The target is an ester cyclase from Sphingobacteriaceae.

Target sequence: MPDLQFKIDFIVASENQVASRLIFHCTPKAEFKGIPVNGRKVLFAEHVFYKLLDDKISEVSLLIDTDAIRAQISQ

Starting nanobody sequence: QVQLVESGGGLVQAGGSLRLSCAASGANLIVVKWTWFRQAPGKEREFVAAVYYNDDSATYLPSVKGRFTISRDNAKNTVYLQMSSLKPEDTAVYYCGGLVLIVGGRTELYKYWGQGTQVTVSS

Backbone model:
């Protein structure tokens, strides 16, 4: 995405975990997560949670607020 | 590409001070944990200090606690190591490490290391 813009809402990091909530304001060109965005600028959150063991990633959990994206393109 | 680059090393007399810096360069990155390690000739790499993105508290190798201070500037993607009351046993190559989020359509977490900066403490 050539116009990728994001802001950090928060990041919490510790020995065993990293948690982030990032706010994207960007223009996916066609389809994003099954949603036909078709070049519209959308604002949405991404949550990424990592569990760490000995500084290596043991689990990843990613959630993107696709409901917010759908609501924006339905208007 | 993400690069971590250390600076501020050099030769200093025992009892002296140095300030090391490490800057992360690259697009769309967030360093969530900074770590300093050191390695003296013939010895294994040794943890020195660490600090997190969201927390002012730091952890230190016991032998440097009270003499070294780690700090970071999230806006500049930079970590510092203020070294005071230096001793000959602090002589080593100092490396910074970073646990880095690379932000994109799929944000991913990676570990990076710098090339190191030499610190030499003469008696």
């Amino acid at each position: 995405m050539p116009d990728l813009q994001f802001k950090i809402d928060f990041i919490v990091a510790s020995e065993n975990q990293v948690a982030s909530r990032l706010i994207f304001h960007c223009t996916p060109k066609a389809e994003f997560k099954g949603i036909p965005v078709n070049g519209r600028k959308v604002l949405f959150a991404e949550h990424v949670f990592y569990k760490l063991l000995d500084d290596k990633i043991s689990e990843v959990s990613l959630l993107i607020d696709t409901d917010a994206i759908r609501a924006q393109i339905s208007q | 590409q993400v690069q971590l680059v250390e600076s501020g090393g050099g030769l200093v007399q025992a009892g002296g001070s140095l300030r090391l810096s490490c800057a992360a360069s690259g697009a769309n990155l967030i360093v969530v944990k900074w770590t300093w390690f050191r390695q003296a000739p013939g010895k294994e790499r040794e943890f020195v200090a660490a600090v997190y993105y969201n927390d002012d508290s730091a952890t230190y190798l016991p032998s440097v606690k009270g003499r070294f201070t780690i700090s970071r500037d999230n806006a500049k993607n930079t970590v510092y190591l203020q070294m005071s009351s230096l001793k000959p046993e602090d002589t080593a190559v100092y490396y910074c490490g970073g646990l880095v989020l690379i932000v994109g359509g799929r944000t991913e977490l990676y570990k990076y290391w710098g090339q190191g900066t030499q610190v030499t403490v003469s008696s």

All structures and binding outcomes described here are computed, and none has been measured.

The first variant carries N54L in CDR2 (numbering is sequential along each chain). Binder N54 rests against target V12 and hydrogen-bonds to the backbone of A13. The substitution is predicted to be harmful, and the starting design remains the incumbent. Leucine only grazes target I11 and V12, and the salt bridge from binder K33 to target D55 disappears. The position probably favors a polar side chain that can bond to the target backbone.

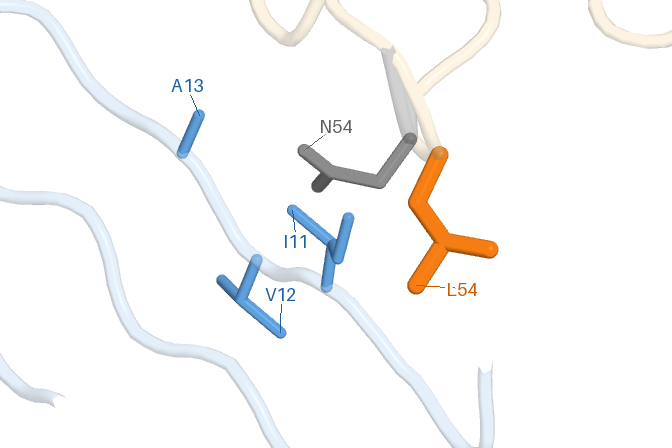
N54L beside target I11, V12 and A13, with the old side chain gray, the new one orange and target residues blue. In every panel, a dashed line is a polar contact in that particular model; the text goes by what most predictions agree on, which may be fewer bonds.

In Y52H/Y53A/L109V/K111Y, the replaced tyrosines contact target A13 to E15 and I11, respectively, while binder L109 meets target Y50 and I57, and binder K111 pairs with target D55. This variant is far inferior by the score and is dropped. No reliable binding pose emerges, so the loss cannot be traced to a particular substitution.

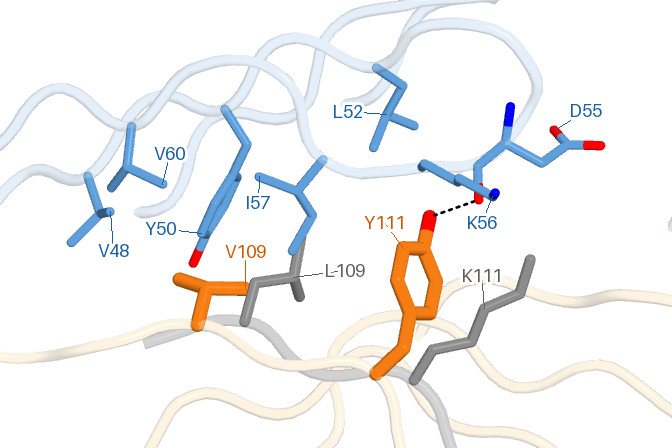
L109V and K111Y near target Y50, L52, D55 and I57.

N28L alters a CDR1 residue that lies against target F6. It is predicted to be helpful, and the variant becomes the incumbent. Leucine reaches both L4 and F6 of the target, and binder I30 gains target L22, although binder L101 eases away from target Y50. A nonpolar side chain likely suits this hydrophobic patch better than an amide does.

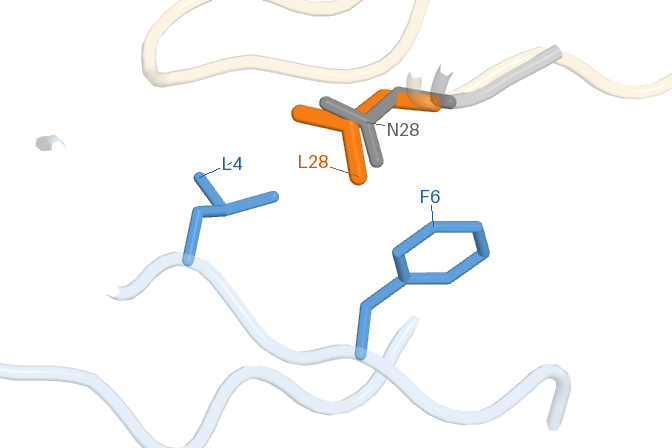
N28L with target L4 and F6.

L101T changes a CDR3 leucine that now only brushes target I11, S20 and Y50. By the score it is inferior, and leucine stays. Threonine hydrogen-bonds to target Y50, but binder T107 loses its bonds to target E46 and Y50. A polar group in this largely nonpolar setting may disturb the loop more than its new bond repays.

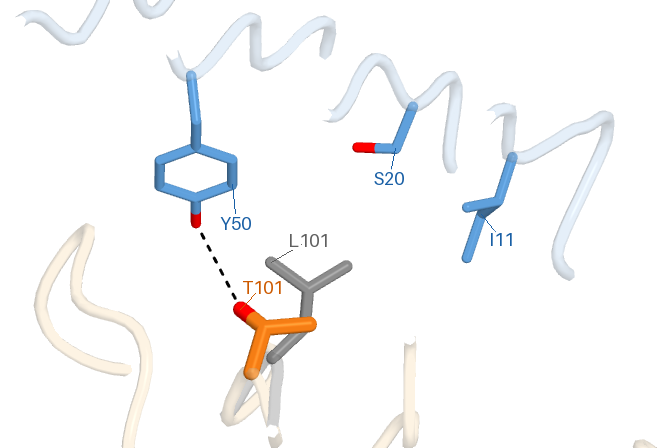
L101T among target I11, S20 and Y50.

I30W/V103L enlarges two hydrophobic residues. Binder I30 sits against target F6, I8, I11 and L22, and binder V103 against target F6, L22 and F24. The pair is predicted to be very harmful and is rejected. Both new side chains lose target L22 while keeping their other partners, and binder L28 loses target L4. The patch may lack room for the added bulk, though neither substitution is tested alone.

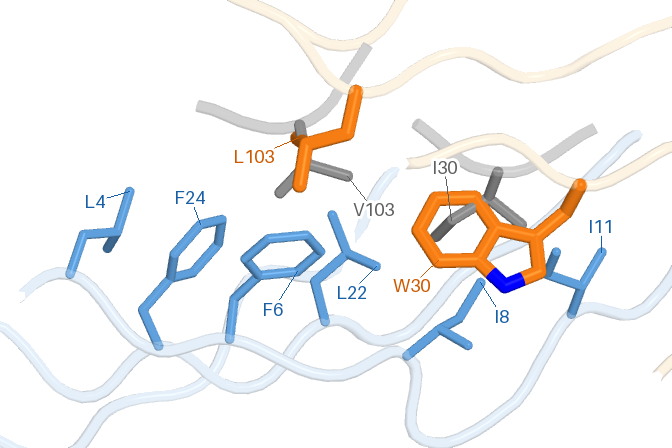
I30W and V103L with target F6, I8, I11, L22 and F24.

The next variant is Y52V/G105Q/T107N/E108T. Binder Y52 covers target A13 and S14 and bonds to the E15 backbone, while binder T107 bonds to target E46 and Y50 and touches V48. Binder G105 and E108 make only glancing contacts. The result is inferior by the score, leaving the incumbent in place. Valine retains only target A13, asparagine bonds to target E46 and Y50 without the former backbone bonds or V48 contact, and the other two have no stable partner. Reduced packing in either loop could be responsible.

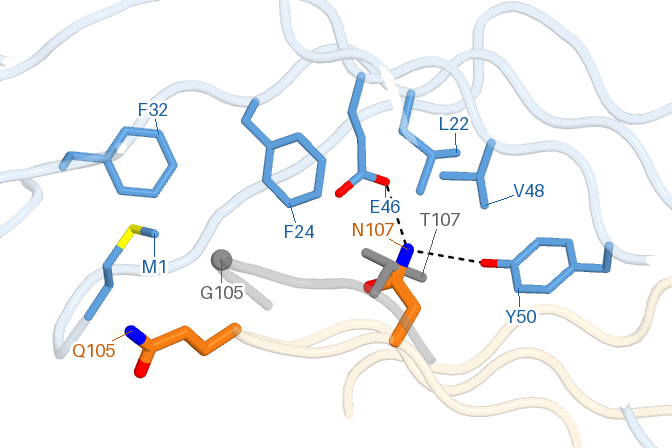
T107N and G105Q near target F32, E46, V48 and Y50.

Y52W alone replaces the same tyrosine beside target A13, S14 and E15. It is predicted to be harmful and is not kept. Tryptophan lies against all three residues but makes no hydrogen bond to the E15 backbone. The larger ring may fit less well here, occupying the site without satisfying its polar backbone.

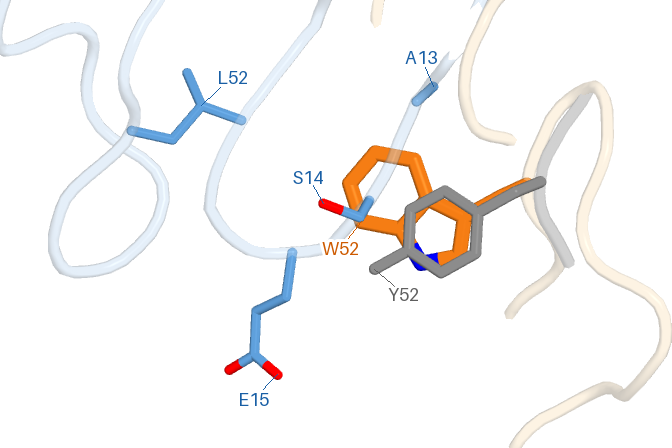
Y52W beside target A13, S14 and E15.

L28G/I30L/Y53F/R106Y spans all three CDRs. Binder L28 and I30 cover the patch around target F6, while binder Y53 and R106 touch target I11 and L62, respectively. The variant is far inferior by the score and is discarded. Phenylalanine keeps target I11, but binder G28 and Y106 have no lasting contacts, and binder L30 loses target F6 and L22. Uncovering the hydrophobic patch is a plausible cause, although the effects are not separated.

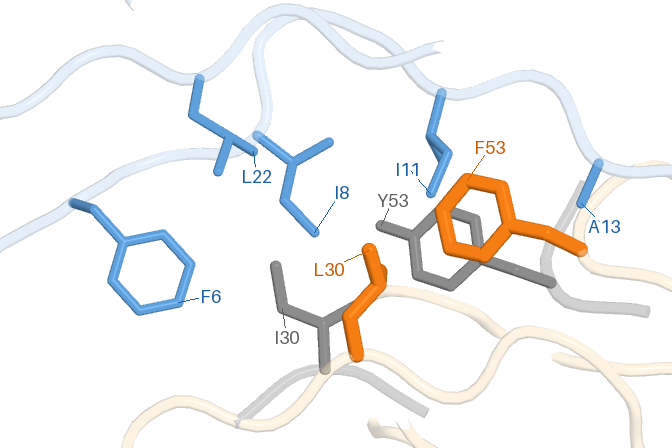
I30L and Y53F with target F6, I8, I11 and L22.

L29F/K33R/N54D/R106G follows. Binder L29 has no stable partner, K33 forms a salt bridge with target D55, N54 engages target V12 and A13, and R106 touches target L62. Superior by the score, this variant becomes the incumbent. Arginine preserves the salt bridge, aspartate keeps the asparagine's contacts and adds target I11, and phenylalanine just reaches target F6. The backbone of binder G106 now bonds to target E46, and binder L101 settles against target Y50 again. Glycine may let CDR3 lie closer, but the credit belongs to the set.

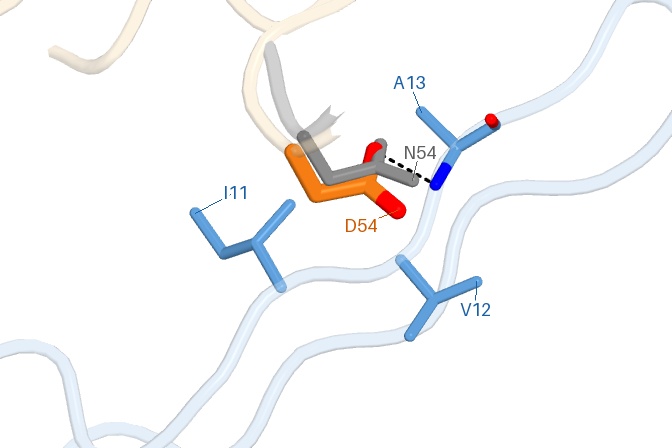
N54D beside target I11, V12 and A13.

Y52V/T107Q replaces the tyrosine on target A13 to E15 and the threonine on target E46, V48 and Y50. The combination is predicted to be very harmful and is set aside. Valine again reaches only target A13. Glutamine keeps the backbone bond to target Y50 but loses V48 and the bonds to E46, and binder G106 also releases target E46. The longer side chain may disrupt this polar network, with the valine possibly contributing to the decline.

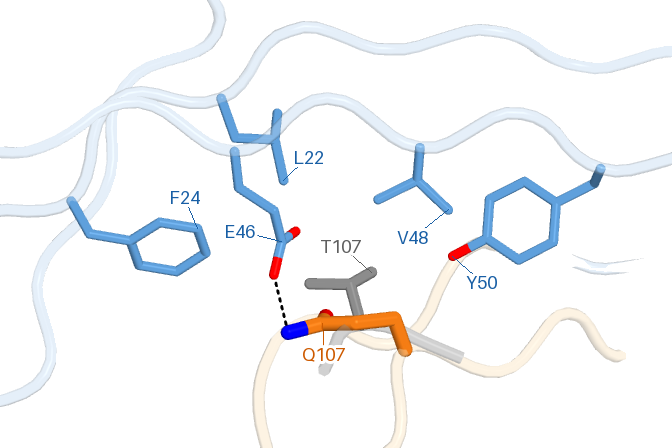
T107Q with target E46, V48 and Y50.

G105E/E108P alters two peripheral CDR3 residues, the glycine skimming target F32 and E46 and the glutamate target Y50. The variant is superior by the score and takes over as incumbent. Both new residues remain marginal to the interface, and binder T107 loses its backbone bond to target E46, so the contacts do not explain the gain. Proline might stiffen the loop in a favorable shape.

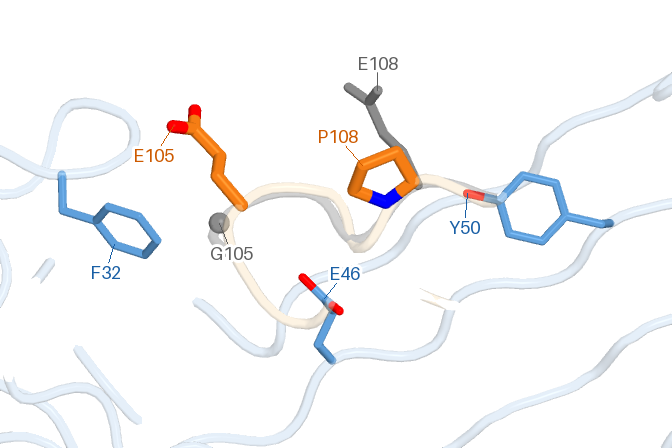
G105E and E108P near target F32, E46 and Y50.

In V32I/G104L, the original valine rests on target I11 and V18, and the glycine lightly contacts target L4, F24 and E46. These substitutions are predicted to be very harmful, and neither is retained. Isoleucine makes only faint contacts and leucine no consistent ones, while binder G106 and T107 lose their bonds to target E46. Crowding at position 32 or lost glycine flexibility at 104 could displace CDR3.

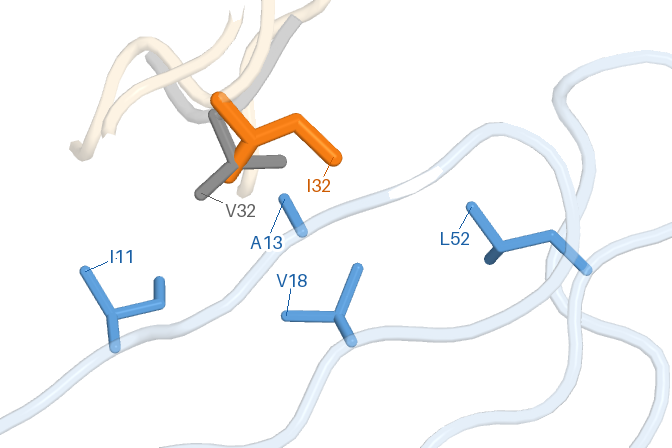
V32I among target I11, A13 and V18.

L101I/G106D changes the leucine against target Y50 and the glycine bonded to target E46. The pair is predicted to be harmless but no real improvement, so the incumbent stands. Isoleucine maintains the Y50 contact, suggesting that a similar nonpolar side chain can serve. Aspartate loses the E46 bond, perhaps offset by new packing of binder L99 on target L52 and binder E105 on target F32.

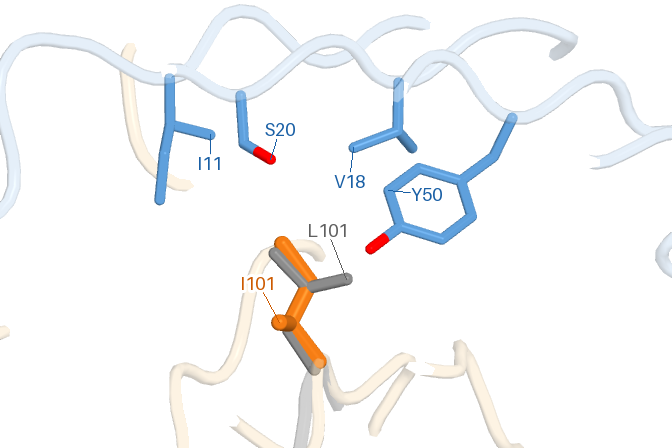
L101I with target I11, V18, S20 and Y50.

L101S places serine at that same contact with target Y50. By the score it is far inferior, and leucine is kept. The binder can no longer be placed with confidence, so no new contacts can be described. Together with the threonine and isoleucine variants, this suggests that position 101 needs hydrophobic bulk.

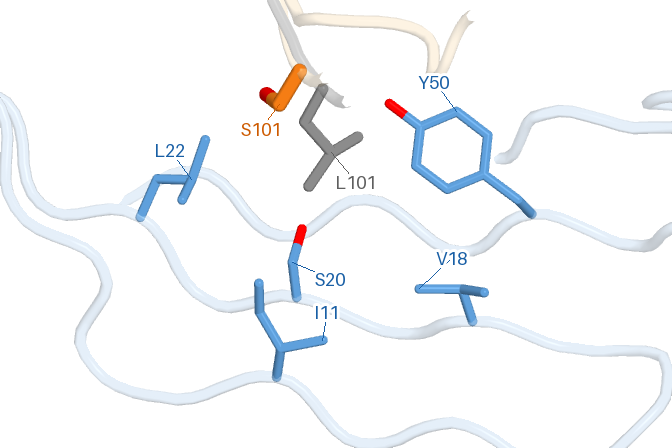
L101S with target I11, V18, L22 and Y50.

Y53W/L99V/T107N/L109V alters CDR2 and CDR3. Binder Y53 lies on target I8 and I11, L99 grazes target V18 and L52, and T107 and L109 together engage target E46, V48, Y50 and I57. The set is predicted to be very harmful and is rejected. With no dependable pose, the cause is unresolved, although T107N and L109V each appeared in an earlier unfavorable combination.

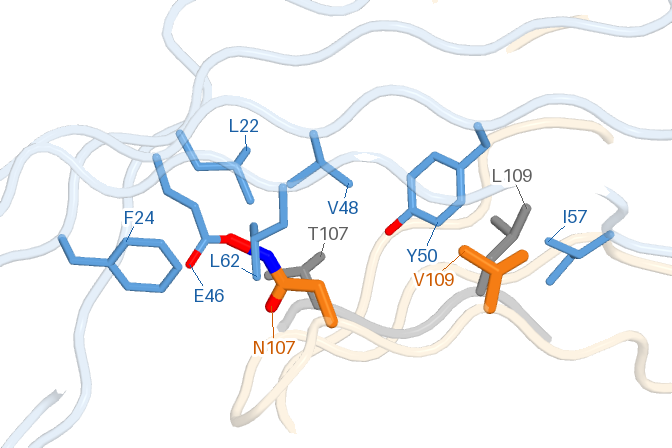
T107N and L109V near target E46, V48, Y50 and I57.

Y52G/G106S removes the ring covering target A13 to E15 and replaces the glycine bonded to target E46. The variant is about level by the score and does not displace the incumbent. Both new residues make only light contacts. Binder R33 trades its salt bridge with target D55 for contact with E15, and binder V32 gains target A13. These neighbors may compensate for the missing ring.

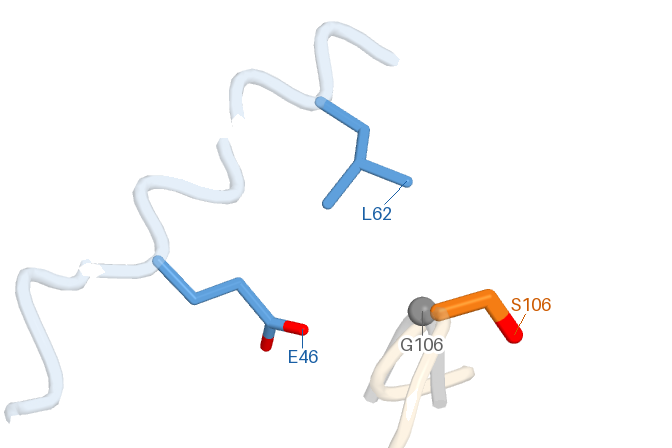
G106S beside target E46 and L62.

The best design overall is N28L/L29F/K33R/N54D/G105E/R106G/E108P. It is far superior to the start by the score, and its interface is predicted with confidence.

Final sequence: QVQLVESGGGLVQAGGSLRLSCAASGALFIVVRWTWFRQAPGKEREFVAAVYYDDDSATYLPSVKGRFTISRDNAKNTVYLQMSSLKPEDTAVYYCGGLVLIVGEGTPLYKYWGQGTQVTVSS

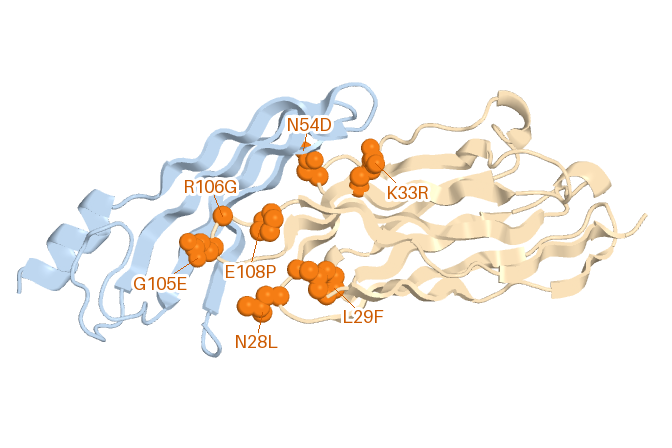
The final complex, with the target pale blue, the binder pale orange and side chains that differ from the start as orange spheres.

The predictions favor a binder that covers the target's hydrophobic surface at L4, F6, I8, I11, V18, L22 and F24 with moderately sized aliphatic side chains, here binder L28, I30, V32 and V103, supported by aromatic Y53. In CDR3, they favor leucine or isoleucine at 101 against target Y50, threonine at 107 to engage target E46, V48 and Y50, and leucine at 109 against target Y50 and I57. At the margins, a short polar residue at binder 54 bonds to the target A13 backbone, and basic residues at binder 33 and 111 pair with target D55. Binder Y52 and G106 add hydrogen bonds but can be replaced together by small residues.

The predictions disfavor small polar residues at binder 101, leucine at 54 and tryptophan at 52, each tested alone. Added bulk at binder 30, 32, 103 or 104 and replacement of T107 or L109 also appear best avoided, although that evidence comes only from combined substitutions.